# Reshaping a nanobody against a Ner DNA-binding protein

The target was a Ner winged helix-turn-helix DNA-binding domain-containing protein from Desulfuromonas, possibly a single domain of it. Its binding site was a largely helical patch near the N-terminus, with flanking loop residues. All structures and outcomes here were computed, and none was checked by experiment.

Target sequence: MAEQEVTPQTPLEIKIALMRKNCLQADIARTCEVSRSHVNRVIQGNVVSDRVQRQIASEIGYPVEEVFPDRYPASGPGPRVQPVEHRAAS

Starting nanobody sequence: QVQLQESGGGLVQAGGSLRLSCKASGILVRDVSMTWYRQAPGKERELVALINPSGRILTVDSVKGRFTISRDNVQNTVYLEMNNLKPEDTAVYYCNAYDSRLGLFYWGQGTQVTVSS

Predicted structure:
Amino acid sequence: MAEQEVTPQTPLEIKIALMRKNCLQADIARTCEVSRSHVNRVIQGNVVSDRVQRQIASEIGYPVEEVFPDRYPASGPGPRVQPVEHRAAS
Amino acid sequence: QVQLQESGGGLVQAGGSLRLSCKASGILVRDVSMTWYRQAPGKERELVALINPSGRILTVDSVKGRFTISRDNVQNTVYLEMNNLKPEDTAVYYCNAYDSRLGLFYWGQGTQVTVSS
């Protein structure tokens, strides 16, 4: 029985997913015009960057709100009025 | 039919070495990402090492410098060379293949590695 695919969310899972797509962190850094260390810090969850997080999600083939749910509130197909507040209140 | 068959597990003393093999049929190991996972009793399955189609390797920090993943495209086999084994390496080791073109995972049956102190 085939194993059910799980959306990568942890830093290790994201790194594995990038490897499986043959995508280097350096490729993301080049595309986003940031340093490779900046990309790594975003993957580790130490830095928030909309541009880098969206590029990572695009490369690994998952919606950004699934890969980075704390930064992008999980919503159904309906409209969202505001983002998840717990991040903004810290 | 895709099949992955692990072998090479066993009982070894701490500080010892083992080489695990994963023979694939129904896919070519050069075309897919091959991964070794392990699962110790009462713990979640964890990645140990990965080699992707371009030959790039990821090895987790807990085994870096001790474990080496490699592949032999002629024998259609992936290896895990394990050196300086520790009791915490005791687990069932699983071979995994991911074909990104199909979005499918394939699993072997696992091979037991037991490291005694």

In the starting model, target Arg20 was the hub, hydrogen bonded by binder Thr35, Tyr37 and Asn96 and flanked by binder Ser33, Leu50, Tyr98 and Phe105. The binder's CDR2 loop covered target Met19, Asn22 and Leu24, while its framework reached target Glu3 and Ile16.

Numbering is sequential along each chain and follows no antibody scheme. Residues belong to the binder unless marked as the target's. The parent sequence means the best design at that point.

## Mutant 1

Changing Ser33 to Ala in CDR1 and Phe105 to Asp in CDR3 raised computed binding. Ala33 still lay against target Arg20, while Asp105 replaced aromatic packing on target Glu5 and Arg20 with a salt bridge to that arginine. Thr35, Tyr37 and Trp107 lost hydrogen bonds, but Pro53 and Ser54 gained contacts with target Asn22, and Ser100 with target Lys21. Charge pairing plausibly helped, although this mutant could not separate the substitutions. Both entered the parent sequence.

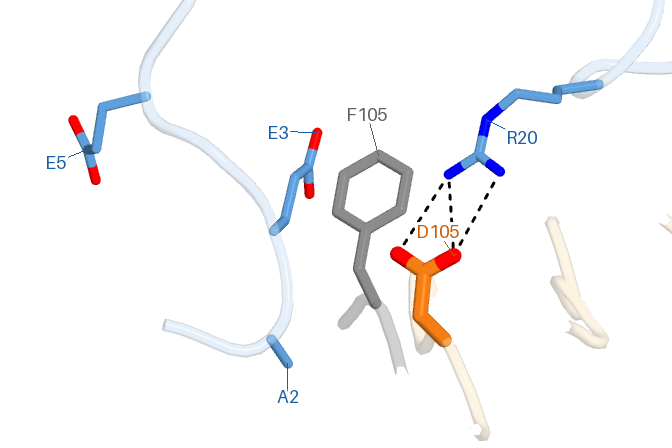
Phe105 to Asp near target Glu3, Glu5 and Arg20, with the old side chain gray, the new one orange and target residues blue. In every panel, a dashed line is a polar contact in that particular model; the description keeps to bonds found in a majority of the models.

## Mutant 2

Leu50 to Phe with Arg56 to Tyr, both in CDR2, was predicted to be severely damaging. Leu50 had rested on target Met19 and Arg56 on target Leu24, but the mutant could not be placed reliably. Rigid aromatic rings may have fitted this surface poorly.

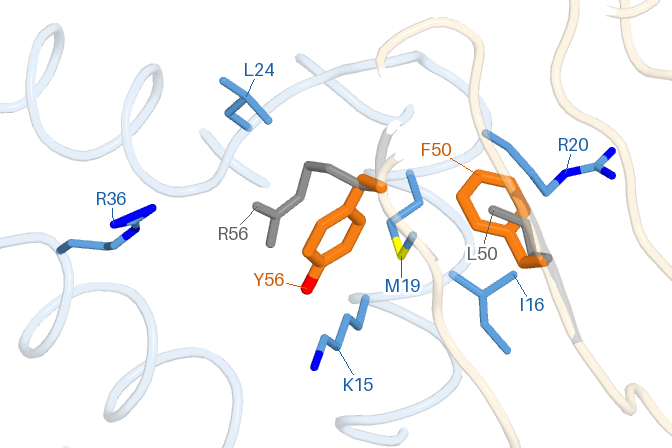
Leu50 to Phe and Arg56 to Tyr, overlaid on the parent pose near target Met19 and Leu24.

## Mutant 3

With Tyr98 to Pro in CDR3, computed binding fell steeply. The tyrosine had packed against target Arg20 and hydrogen bonded to target Lys21, and no dependable complex emerged without it. Proline offers neither an aromatic face nor a hydroxyl, and may also have distorted the loop.

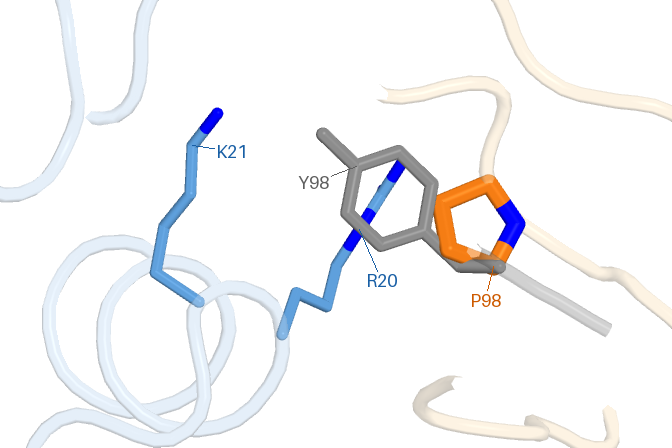
Tyr98 to Pro beside target Arg20 and Lys21.

## Mutant 4

Gly103 to Tyr in CDR3 lowered computed binding. Glycine had made no lasting contact, and tyrosine only grazed target Lys21, so the ring apparently added bulk with little in return.

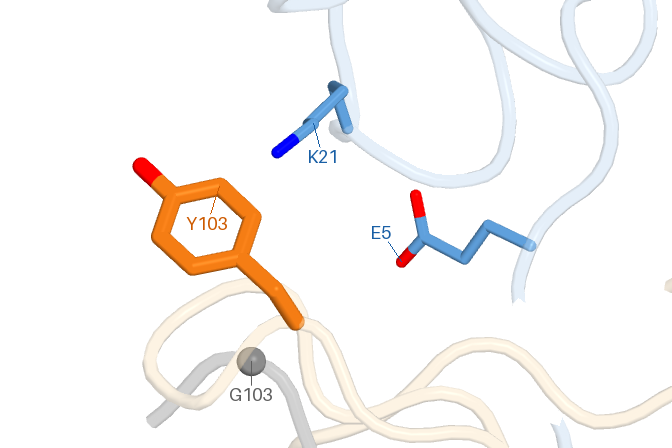
Gly103 to Tyr with target Glu5 and Lys21.

## Mutant 5

Combining Ala33 to Arg with Leu50 to Asn sent computed binding sharply down. The old residues had touched target Arg20 and Met19, respectively; the new ones had no trustworthy placement. Either a positive charge facing arginine or a polar amide facing methionine could have been responsible.

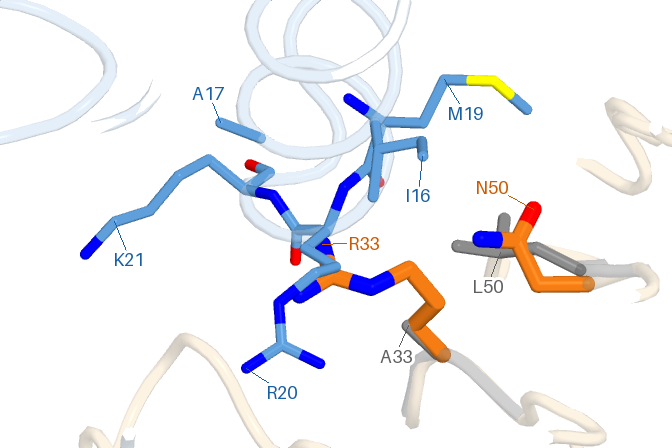
Ala33 to Arg and Leu50 to Asn, overlaid on the parent pose near target Met19 and Arg20.

## Mutant 6

Ser54 to Glu in CDR2 and Asn96 to Gln in CDR3 were together predicted to be very damaging. Ser54 had hydrogen bonded to target Asn22 through both backbone and side chain, whereas Asn96 had just brushed target Arg20. The mutant's position was uncertain. Longer side chains may have upset the close polar fit, but neither was tested alone.

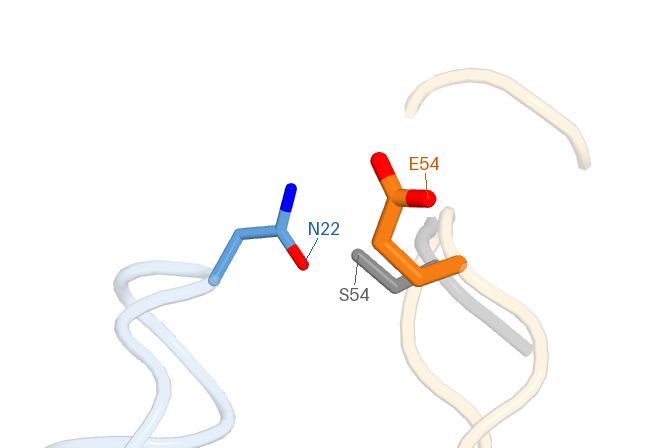
Ser54 to Glu, overlaid on the parent pose beside target Asn22.

## Mutant 7

After Pro53 to Glu and Leu58 to Thr in CDR2, computed binding dropped heavily. Pro53 had leaned on target Asn22, and Leu58 had spanned target Leu12, Ile16 and Met19. No convincing arrangement remained. Shorter, more polar threonine probably covered that hydrophobic helix face poorly, though losing proline's rigidity could also have mattered.

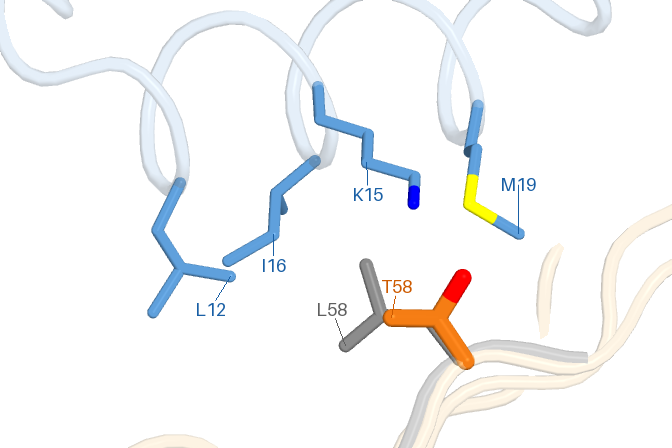
Leu58 to Thr, overlaid on the parent pose near target Leu12, Lys15, Ile16 and Met19.

## Mutant 8

Leu50 to Ile was predicted to be tolerated. Isoleucine kept the contact with target Met19, suggesting that either aliphatic shape served. Asn52 traded its hydrogen bond to that methionine's backbone for packing, and Leu58 lost touch with target Ile16. The parent sequence was retained.

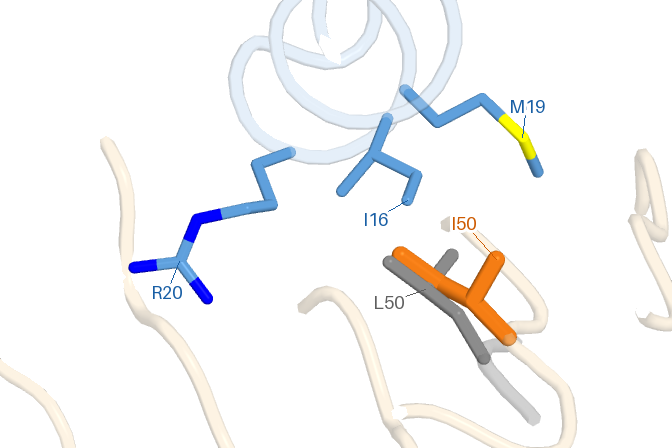
Leu50 to Ile beside target Ile16, Met19 and Arg20.

## Mutant 9

Asp105 to Ser left computed binding about level. The salt bridge to target Arg20 gave way to a backbone hydrogen bond with target Glu3, plus hydrogen bonding and packing with target Glu5. Among other shifts, Asn96 gained a hydrogen bond to target Arg20 while CDR2 lost some contacts. The new interactions seemingly offset those lost, and the parent kept Asp105.

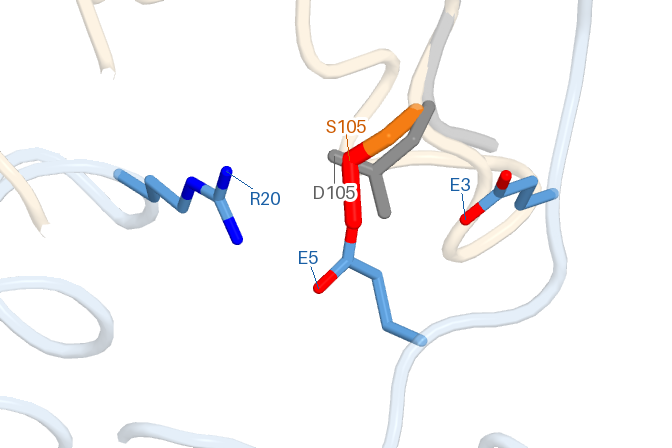
Asp105 to Ser near target Glu3, Glu5 and Arg20, with the parent overlaid on the mutant's pose.

## Mutant 10

Ser100 to Ala with Arg101 to Ser, in CDR3, made little difference to computed binding. Alanine met target Lys21 as serine had, so the hydroxyl appeared dispensable. Neither residue at position 101 engaged the target consistently. The pair was not adopted.

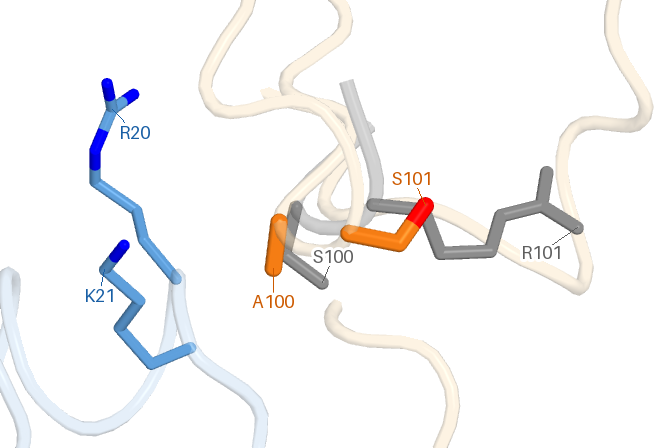
Ser100 to Ala and Arg101 to Ser with target Arg20 and Lys21.

## Mutant 11

Gly103 to Asp with Leu104 to Val, also in CDR3, was predicted to be advantageous. Neither position had held a stable contact, but Asp103 now formed a salt bridge with target Lys21, while Val104 stayed disengaged. A carboxylate likely suited the lysine better than tyrosine had, though an indirect contribution from valine remained possible. This mutant became the parent sequence.

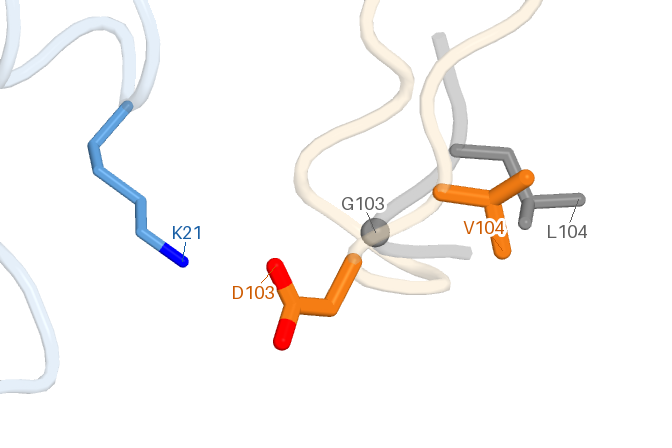
Gly103 to Asp and Leu104 to Val with target Lys21.

## Mutant 12

Pairing Tyr98 to Gly with Asp105 to Ser caused a large fall in computed binding. Tyr98 had engaged target Arg20 and Lys21, and Asp105 had paired with the same arginine. The mutant gave no credible docking. Since Ser105 had been tolerated in the previous parent, losing the tyrosine was the likelier cause.

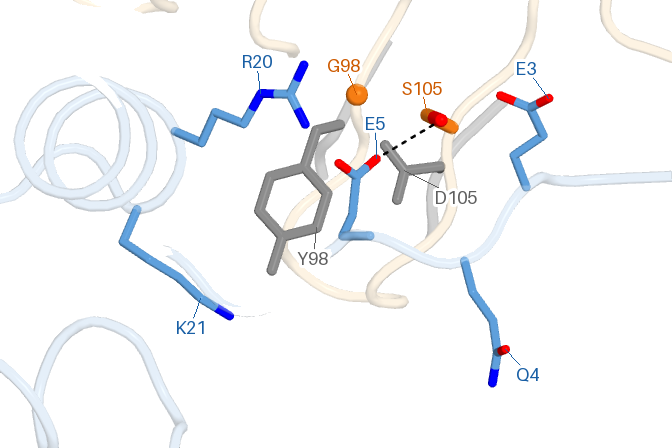
Tyr98 to Gly and Asp105 to Ser near target Glu5, Arg20 and Lys21.

## Mutant 13

Leu102 to Ile in CDR3 was predicted to be neutral. Neither side chain made persistent contact with the target, which probably left little for so mild a substitution to alter. Leu102 stayed.

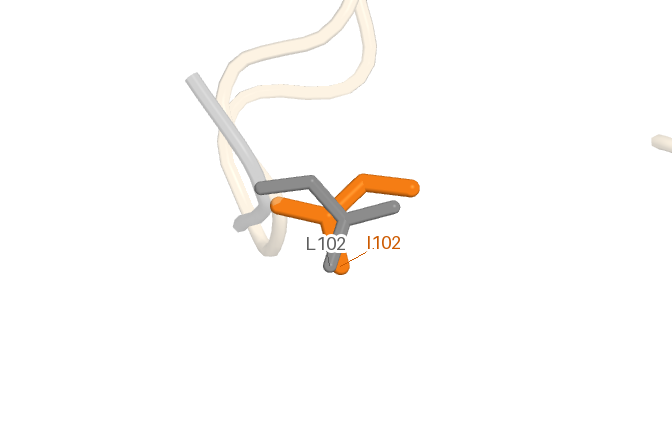
Leu102 to Ile, with no target residue near enough to draw.

## Mutant 14

With Arg56 to Lys, computed binding held roughly steady. Lysine lay against target Leu24 as arginine had, consistent with both offering a long aliphatic stem beneath a positive tip. The parent sequence was unchanged.

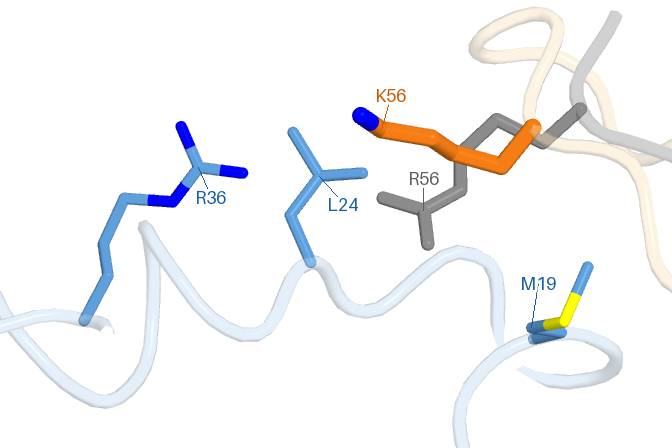
Arg56 to Lys near target Met19, Leu24 and Arg36.

## Mutant 15

Arg56 to Ile plus Asp105 to Gln was predicted to be highly damaging. The parent residues had supplied packing on target Leu24 and the salt bridge to target Arg20, but the mutant's contacts could not be modelled with confidence. Branching at position 56, a longer neutral residue at 105, or both may have been at fault.

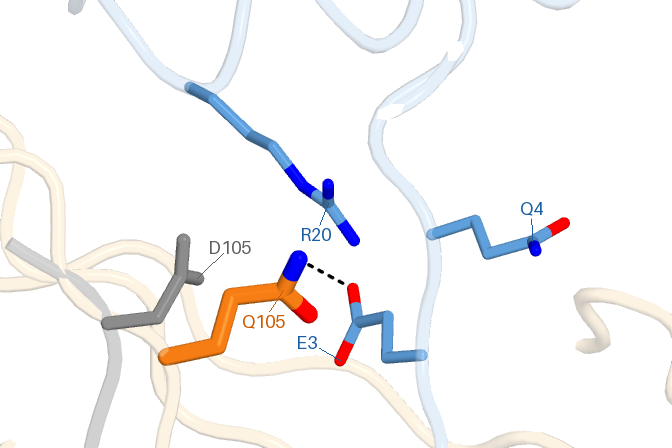
Asp105 to Gln near target Glu3, Gln4 and Arg20.

## Mutant 16

On changing Arg56 to Gln, computed binding went up. Glutamine preserved the contact with target Leu24 and also reached target Met19. Given that lysine had brought no gain, a shorter, uncharged side chain seemed to settle better against these hydrophobic residues. Gln56 joined the parent sequence.

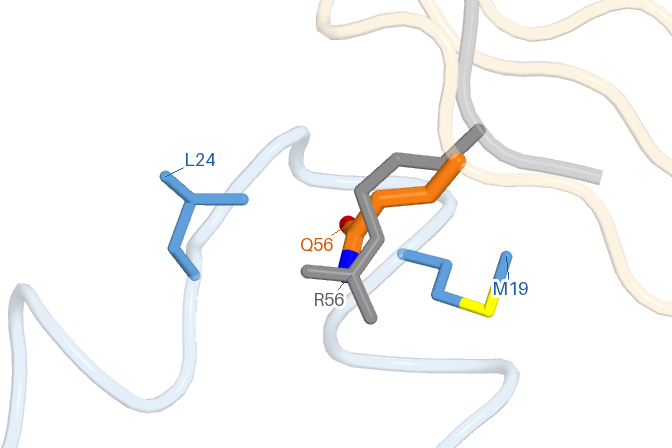
Arg56 to Gln beside target Met19 and Leu24.

## Mutant 17

Pro53 to Gln with Asp105 to Gln drove computed binding far down. Gln53 still touched target Asn22, but Gln105 offered target Arg20 a hydrogen bond in place of the salt bridge, and Gln56 slipped off target Met19. Lost charge pairing and a looser CDR2 were both plausible causes.

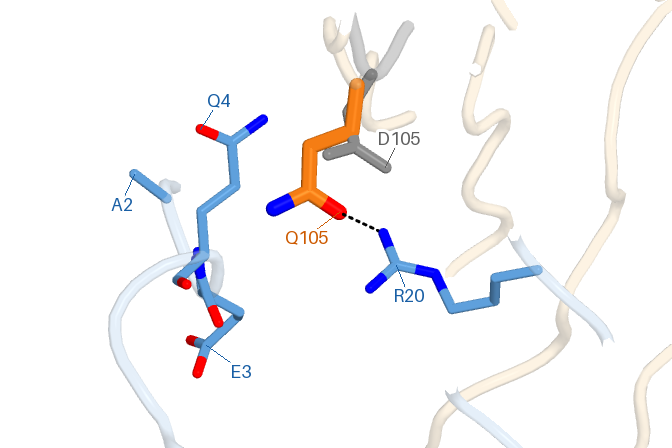
Asp105 to Gln with target Glu3, Gln4 and Arg20.

## Mutant 18

Reverting Asp105 to Phe was predicted to be damaging. The salt bridge to target Arg20 became simple packing, and Tyr37's regained hydrogen bond to that arginine evidently did not compensate. This isolated a substitution from mutant 1: in the current parent, aspartate was favored over phenylalanine, and it was kept.

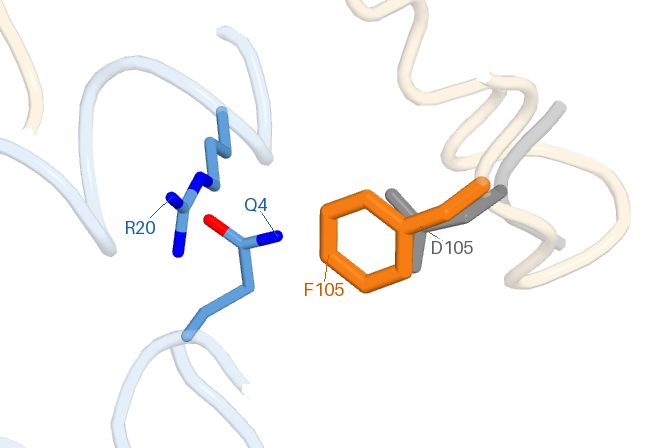
Asp105 to Phe beside target Gln4 and Arg20.

## Mutant 19

Leu50 to Met with Pro53 to Trp greatly reduced computed binding. Met50 extended from target Met19 to Arg20, and Trp53 spread beyond target Asn22 to Arg20 and Lys21. Meanwhile Ala33, Leu58 and Ser100 lost their respective contacts with target Arg20, Ile16 and Lys21. The newcomers may have displaced better-fitting neighbors, and they were not kept.

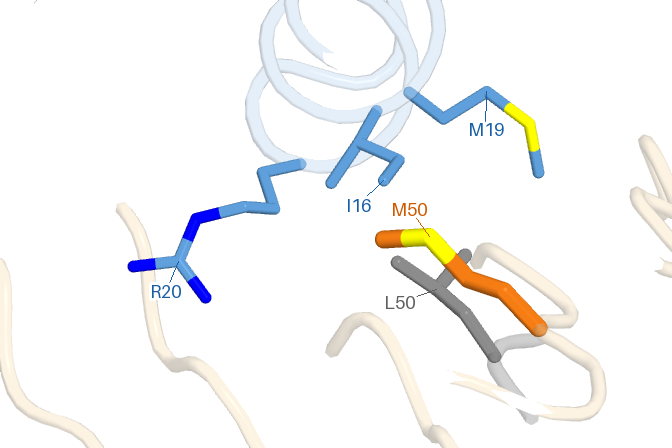
Leu50 to Met near target Ile16, Met19 and Arg20.

## The resulting design

Mutant 16 was the best overall, with computed binding far above the start and a moderately confident interface. It carried Ser33 to Ala, Arg56 to Gln, Gly103 to Asp, Leu104 to Val and Phe105 to Asp.

Final nanobody sequence: QVQLQESGGGLVQAGGSLRLSCKASGILVRDVAMTWYRQAPGKERELVALINPSGQILTVDSVKGRFTISRDNVQNTVYLEMNNLKPEDTAVYYCNAYDSRLDVDYWGQGTQVTVSS

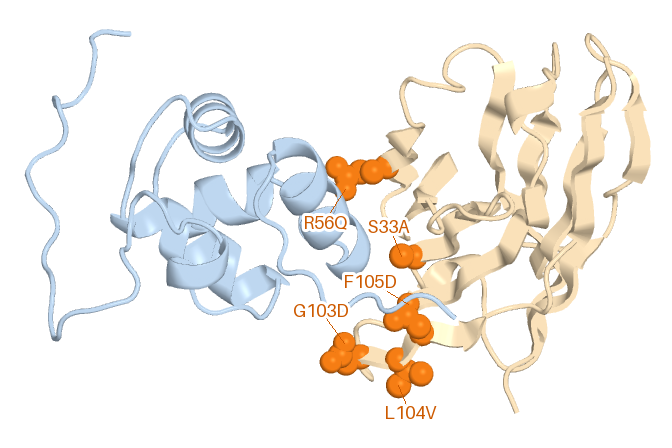
The final complex, with the target pale blue, the binder pale orange and side chains that differ from the start as orange spheres.

## What this target wants from a binder

Around target Arg20 and Lys21, the predictions favored aromatic Tyr98, a small residue at 33 and short acidic side chains in CDR3. Asp105 paired with the arginine, although serine did about as well through other contacts. Asp103 was less certain: it arrived with Val104, and its salt bridge to the lysine was not among the final model's contacts.

Across target Leu12, Ile16, Met19 and Leu24, the favored surface was mostly aliphatic: Leu47, Leu58, leucine or isoleucine at 50, and neutral Gln56. Target Asn22 was served by a compact turn of Asn52, Pro53 and Ser54. Positions 100 to 102 tolerated the substitutions tried.

The predictions argued against removing Tyr98 or placing aromatic rings at 103 or 105. With less certainty, because these came in pairs, they also disfavored arginine at 33, aromatic or polar residues at 50, larger residues at 53 and 54, tyrosine or isoleucine at 56, threonine at 58 and glutamine at 105.